The binder covered a mostly helical patch on a DUF5071 domain-containing protein from Hyphomicrobiales, where a tryptophan and a tyrosine lay among charged side chains. The starting design, a 64-residue minibinder, met this surface with its second and third helices.

Target sequence: MIDVKGLIPRDKHDLDAVTTIQEAGYPAIAPILDELMEWTADGNWPVAHPLARFLSTLGRPIIEPVLRVLRGDDPTFKYFCLVTIVSALPVDVLKALESDLRRLAVNPSRWDKAEGVHEEAEAALLRLRS

Starting binder sequence: SIISEGELQERLEPLAAALRQVPGSNARALVERFLEANKDILSDDQIDQVLEVYREYLRWVRSQ

Computed backbone of the complex, before any changes:
């Protein structure tokens, strides 16, 4: 059994960890997907964008981790999830998020609205209409 | 005792200025503290105006 917990970035600058994660790939990193999602929660972190790009390539396995963010109560995380992961998803994977995207676009909380979560959800929905 | 729109603008100017000086990770906490400190004197519409200041700050930061 490979213990992948050692692959989780140690801090926001741990780009070597991101490289190792990319090389290990899915399904090896499946047990730490939620921890890796957490490291994309702030797009200003050096690890966030390269890690988000990798996560956006996983296909259907990323759906539930993304849904947990979109259904949660952290508007900043929702914003970065939408702009760095959801924006890069193939349309067939994006379709699985449609009802949650509609909810965020139509009925955002006050803080979701302040973060622009509703606008980014609408942008994702436009991709489904093409 | 809800404050006037003029009084709100006088308080929003320093908030907007303070937001431009903090790291982005501290910006939400600053707005939350402002809302908590003023919770008894702001209408719902005025709370939305405070959050619009925060949203404009985020737009500015993210466009850099």
């Amino acid at each position: 059994m490979i213990d992948v917990k050692g692959l989780i970035p140690r801090d926001k600058h741990d780009l070597d960890a991101v490289t190792t994660i990319q090389e290990a790939g899915y399904p090896a990193i499946a047990p730490i997907l939620d921890e890796l999602m957490e490291w994309t929660a702030d797009g200003n972190w050096p690890v966030a964008h390269p890690l988000a790009r990798f996560l956006s390539t996983l296909g259907r396995p990323i759906i539930e981790p993304v849904l947990r963010v979109l259904r949660g109560d952290d508007p900043t995380f929702k914003y970065f999830c939408l702009v760095t992961i959801v924006s890069a998803l193939p349309v067939d994977v994006l379709k699985a998020l449609e009802s949650d995207l509609r909810r965020l676009a139509v009925n955002p909380s006050r803080w979701d609205k302040a973060e622009g979560v509703h606008e980014e959800a609408e942008a994702a929905l436009l991709r489904l209409r093409s | 005792s809800i404050i006037s729109e003029g009084e709100l603008q006088e308080r929003l100017e320093p908030l907007a200025a303070a937001l431009r000086q903090v790291p982005g990770s501290n910006a939400r906490a600053l707005v939350e503290r402002f809302l908590e400190a003023n919770k008894d004197i702001l209408s719902d519409d005025q709370i939305d105006q405070v959050l619009e200041v925060y949203r404009e700050y985020l737009r500015w930061v993210r466009s850099q």

All structures and binding effects described here were computed, not measured. Each variant was built on, and compared with, the best design so far, called the template.

## Variant 1: Glu32Trp

Glu32, on the binder's second helix, rested against target Trp111. With tryptophan there, the binder was predicted to hold the target far less tightly. No reliable binding arrangement emerged, perhaps because the large ring crowded Trp111.

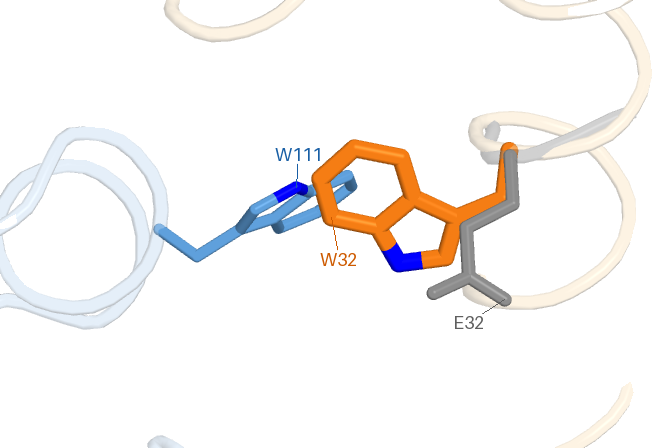
Glu32Trp overlaid on the template's pose beside target Trp111, with the old side chain gray, the new one orange and the target blue. Dashes in these pictures mark polar contacts in a single prediction; some don't hold up in repeat predictions, and the text doesn't count them.

## Variant 2: Asp44Glu

Asp44, on the binder's third helix, only grazed target Arg110. Due to Asp44Glu, the modelled interaction was reinforced, and this variant became the template. Glutamate formed a salt bridge with Arg110, probably because its extra methylene gave the charge more reach, although binder Tyr54 lost its hydrogen bond to target Glu115.

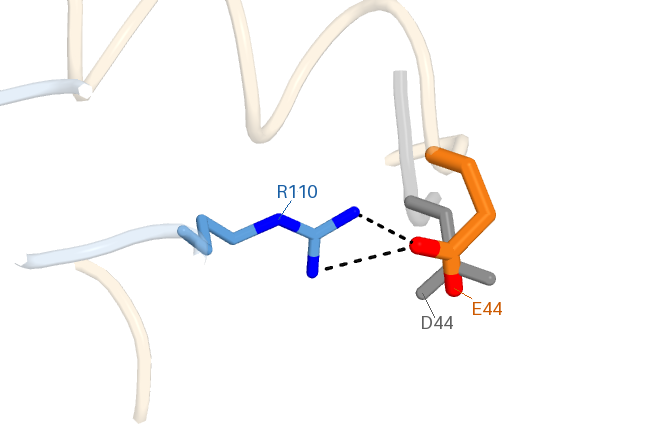
Asp44Glu beside target Arg110.

## Variant 3: Leu58Arg

Leu58, further along the third helix, lay against target Glu115. As for arginine here, the prediction was much looser binding. The complex was poorly defined, suggesting that a possible charge pair could not replace leucine's compact packing.

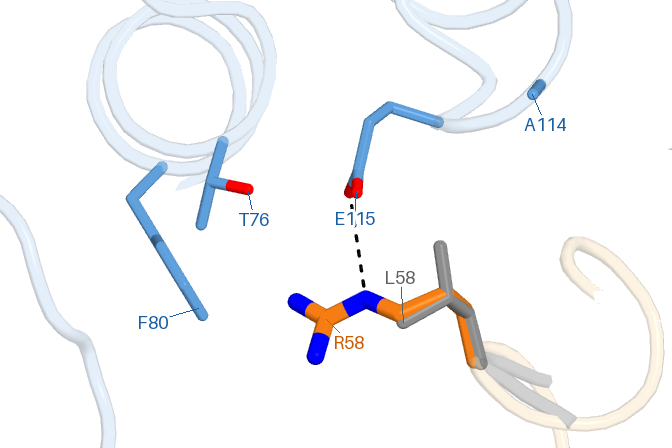
Leu58Arg with target Thr76, Phe80, Ala114 and Glu115.

## Variant 4: Glu32Ile and Arg55Ile

Binder Glu32 touched target Trp111, while Arg55, on the third helix, touched target Ala114 and formed a salt bridge with target Glu119. The two isoleucines were expected to leave binding far weaker. The binder could not be placed with confidence, and neither edit could be blamed separately.

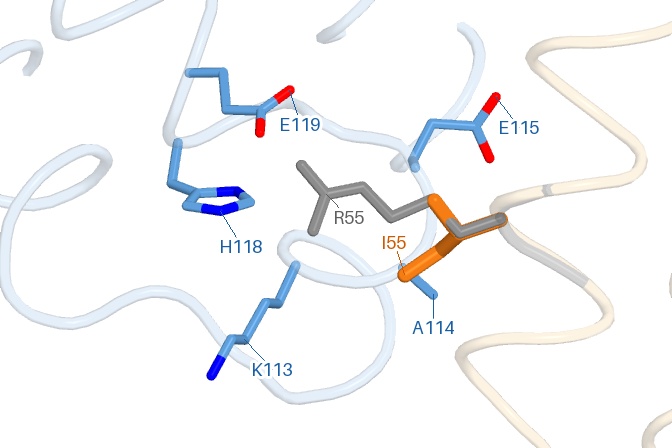
Arg55Ile overlaid on the template's pose, near target Ala114 and Glu119.

## Variant 5: Arg55Pro

Proline alone replaced binder Arg55, the neighbour of target Ala114 and Glu119. Owing to this edit, the computed interaction was severely undermined. No dependable pose remained, plausibly because proline, which lacks a backbone amide hydrogen, disrupted the third helix.

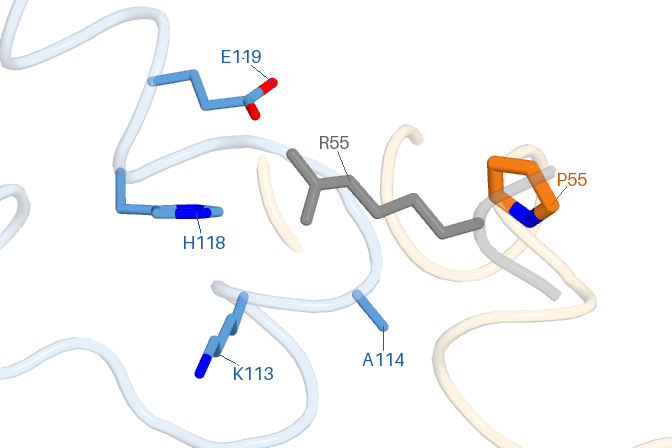
Arg55Pro overlaid on the template's pose, near target Ala114 and Glu119.

## Variant 6: Arg55Gly

Glycine removed the same binder side chain from beside target Ala114 and Glu119. For this edit, the prediction was much tighter binding, and it joined Glu44 in the template. Gly55 scarcely reached Ala114, while binder Leu35 regained the contact with target Trp111 seen in the starting design. Shedding arginine's bulk may have let the helices seat better, outweighing the lost salt bridge.

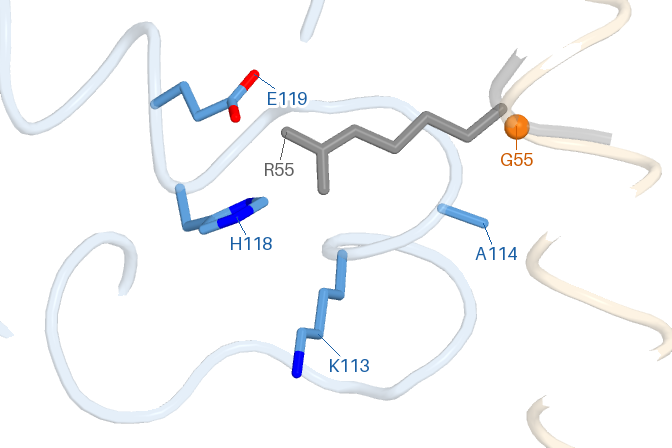
Arg55Gly with target Lys113, Ala114, His118 and Glu119.

## Variant 7: Leu35Lys and Leu51Met

Binder Leu35 and Leu51 met target Trp111 from different helices, and Leu51 also touched target Arg110. Lysine and methionine in their places were predicted to leave the binder far less tightly bound. Its position became uncertain. The hydrophobic setting around Trp111 probably suffered, though either edit could have been responsible.

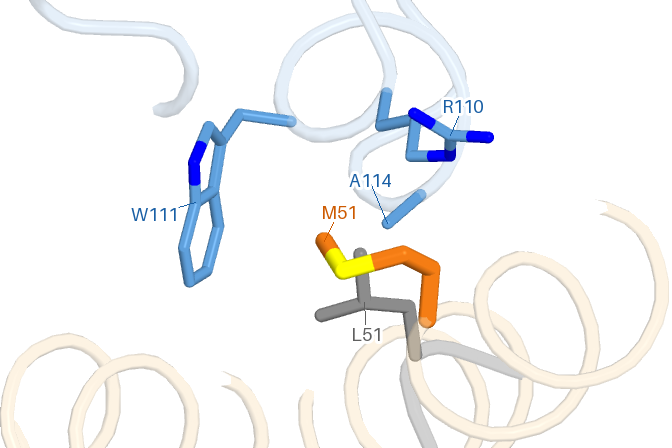
Leu51Met with target Arg110, Trp111 and Ala114.

## Variant 8: Glu44Lys

This edit reversed the charge of binder Glu44, a salt-bridge partner of target Arg110. As a result, the modelled interaction was greatly weakened. Lys44 hardly touched Arg110, and renewed packing of binder Tyr54 against target Ala114 did not compensate. Taken with Asp44Glu, this suggested that both negative charge and reach mattered here.

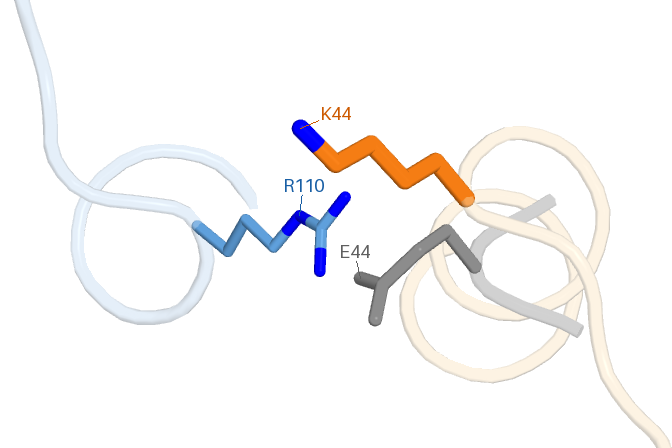
Glu44Lys beside target Arg110.

## Variant 9: Leu51Gln

Binder Leu51 sat against target Arg110 and Trp111. With glutamine in its place, computed binding was much looser. No well-defined complex resulted, probably because a polar amide was a poor match for the tryptophan ring and the arginine's hydrocarbon stem.

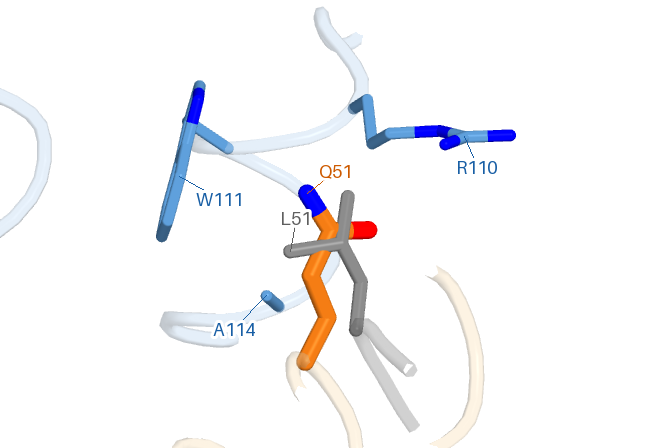
Leu51Gln with target Arg110, Trp111 and Ala114.

## Variant 10: Gly55Tyr

Binder Gly55 made only glancing contact with target Ala114. Tyrosine there was expected to leave the binder holding far less tightly. The pose became unreliable, consistent with there being too little room for a bulky, rigid ring.

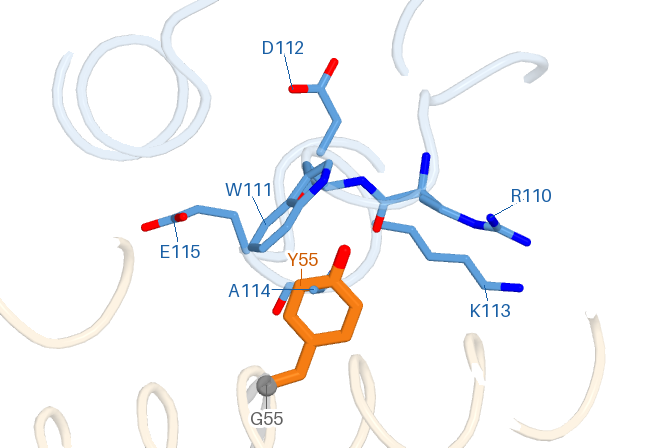
Gly55Tyr overlaid on the template's pose, beside target residues Arg110 through Glu115.

## Variant 11: Asp48Tyr

Asp48, a helical turn from Glu44 on the binder, also formed a salt bridge with target Arg110. Due to Asp48Tyr, the predicted interaction was badly undermined. The binder had no clear placement, which could reflect the lost charge, the added bulk or both.

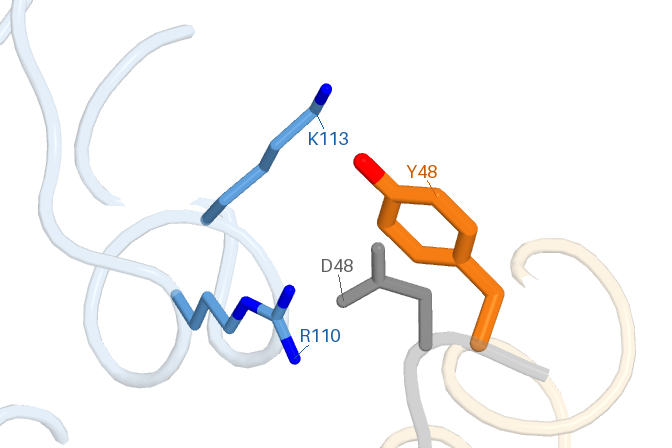
Asp48Tyr with target Arg110 and Lys113.

## Variant 12: Glu32Lys and Asp48Gly

Binder Glu32 lay against target Trp111, and binder Asp48 paired with target Arg110. For lysine and glycine together, the prediction was much looser binding, with no trustworthy pose. Losing the salt bridge was a plausible cause, but its effect could not be separated from the charge reversal beside Trp111.

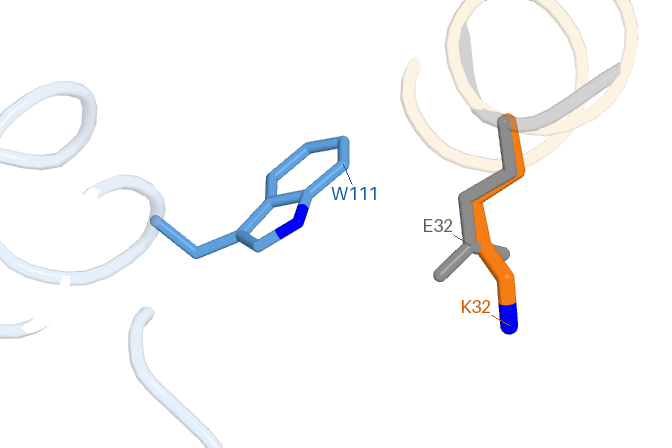
Glu32Lys overlaid on the template's pose, beside target Trp111.

## Variant 13: Tyr54Gln

In the template, Tyr54 leaned on target Trp111 from the third helix. Glutamine was predicted to leave binding far weaker. No convincing complex formed in the model, probably because a small, flexible amide could not supply the aromatic ring's packing surface.

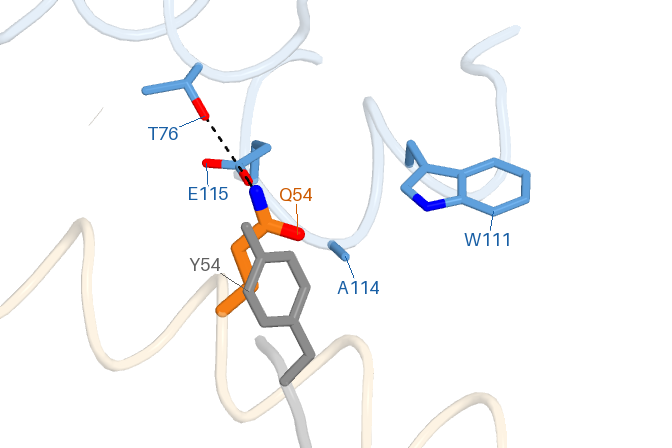
Tyr54Gln with target Thr76, Trp111, Ala114 and Glu115.

## Variant 14: Gly24Glu and Ser25Glu

Gly24 and Ser25, on the binder's second helix, had no consistent contact with the target. With both changed to glutamate, the computed interaction was reinforced, and the pair was carried into the template.

Glu24 lay against target Asn44 and hydrogen-bonded to it. Glu25 formed a salt bridge with target Lys12 and a hydrogen bond with target Trp45, despite the like charge of nearby target Asp42. Elsewhere, binder Arg28 gained a salt bridge to target Asp74, and binder Tyr54 recovered its hydrogen bond to target Glu115. Extending the interface onto the target's loops probably helped, though neither edit was tested alone.

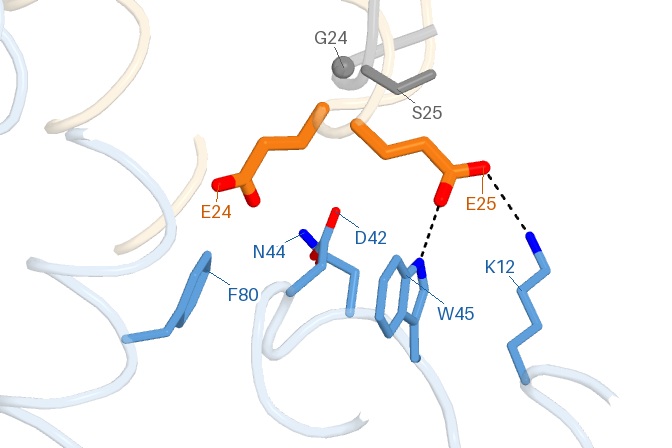
Gly24Glu and Ser25Glu with target Lys12, Asp42, Asn44 and Trp45.

## Variant 15: Tyr54Phe and Leu58Phe

Binder Tyr54 touched target Trp111 and hydrogen-bonded to target Glu115, on which binder Leu58 also rested. As for phenylalanine at both positions, modelled binding was much looser. The pose was uncertain, and either the missing hydroxyl at 54 or the larger side chain at 58 could have been the cause.

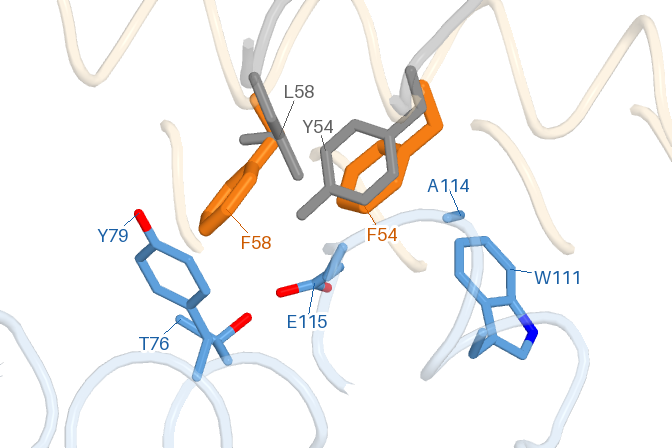
Tyr54Phe and Leu58Phe with target Tyr79, Trp111 and Glu115.

## Variant 16: Arg62Tyr

Arg62, near the binder's C-terminus, lay on target Tyr79 and held target Glu115 through a salt bridge and a hydrogen bond to its backbone. Tyrosine was expected to leave the binder far less tightly attached. Tyr62 touched target Tyr79 and Phe80 and hydrogen-bonded to Glu115, but the salt bridge was gone. Binder Glu25 also lost contact with target Lys12, Asp42 and Trp45. The added aromatic packing apparently could not make up for the lost charge pairs.

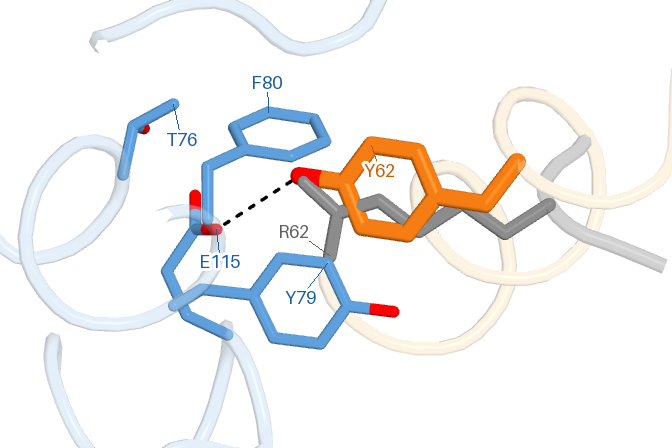
Arg62Tyr with target Thr76, Tyr79, Phe80 and Glu115.

## Variant 17: Arg28Asn

From the binder's second helix, Arg28 formed a salt bridge with target Asp74, hydrogen-bonded to target Thr76 and lay against target Trp111. Owing to Arg28Asn, the predicted interaction was greatly weakened. Asn28 only brushed Trp111, the binder shifted, and its Glu25 lost the bonds to target Lys12 and Trp45. Asparagine presumably lacked the length and charge to anchor this helix.

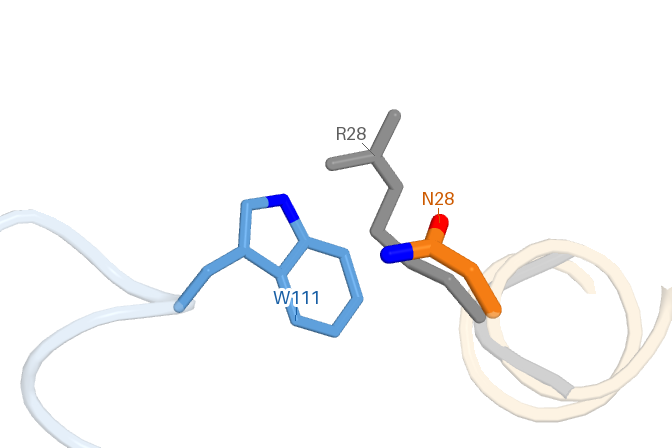
Arg28Asn beside target Trp111, with the template overlaid on the variant's pose.

## Variant 18: Arg62Glu

This edit reversed the charge of binder Arg62, the partner of target Tyr79 and Glu115. Here the prediction was much looser binding. The binder had no dependable placement, probably because attraction to Glu115 had turned into repulsion.

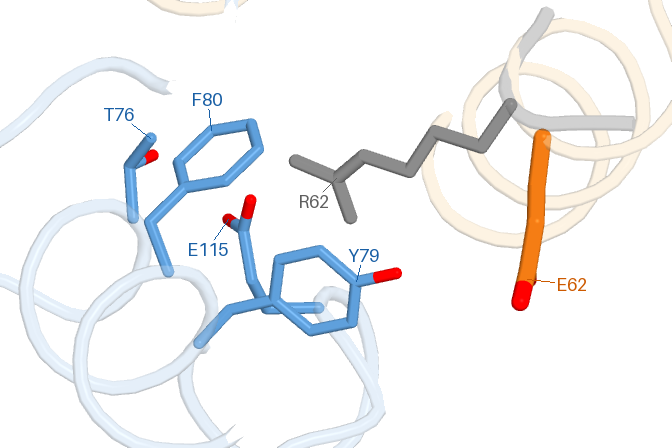
Arg62Glu overlaid on the template's pose, near target Tyr79 and Glu115.

## Variant 19: Gly55Pro

Binder Gly55 just skimmed target Ala114. Proline there was predicted to leave binding far weaker. As with Arg55Pro, no reliable complex emerged, again suggesting a distorted third helix.

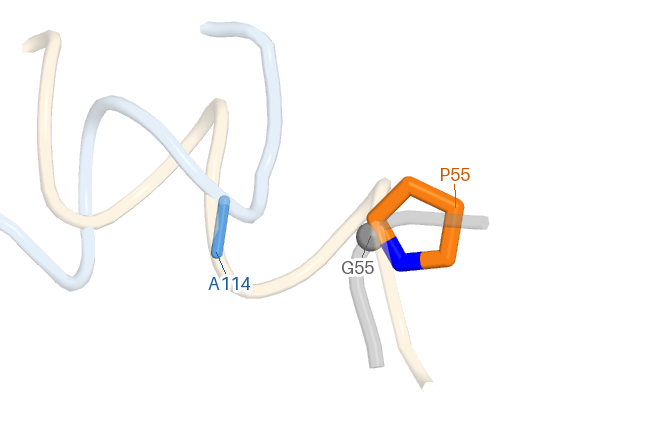
Gly55Pro overlaid on the template's pose, beside target Ala114.

## What the predictions favored

The best design was variant 14, which carried Gly24Glu, Ser25Glu, Asp44Glu and Arg55Gly. Its interface was confidently modelled, and its predicted binding was far better than that of the starting design.

Final binder sequence: SIISEGELQERLEPLAAALRQVPEENARALVERFLEANKDILSEDQIDQVLEVYGEYLRWVRSQ

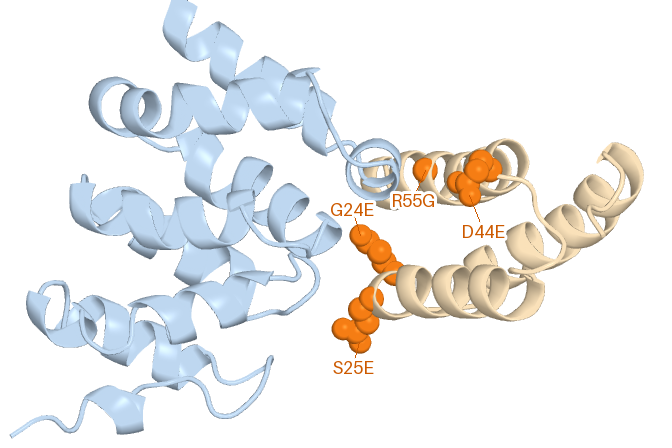
The final complex, with the target pale blue, the binder pale orange and the side chains that differ from the start as orange spheres.

The predictions favored a binder that surrounded target Trp111 with Arg28, Val31, Glu32, Leu35, Leu51 and Tyr54, with single edits supporting a hydrophobic side chain at 51 and tyrosine at 54. Around that core they favored complementary charges: binder Glu44 and Asp48 for target Arg110, binder Arg28 for target Asp74, and binder Arg62 for target Glu115, with Leu58 packed alongside. Glycine was the best residue tried at binder position 55, and glutamates at 24 and 25, as a pair, engaged the target's loops.

The changes to avoid, according to the same predictions, were proline or tyrosine at binder position 55, tryptophan at 32, glutamine at 51 or 54, arginine at 58, and replacements that removed or reversed the charges at 28, 44, 48 and 62.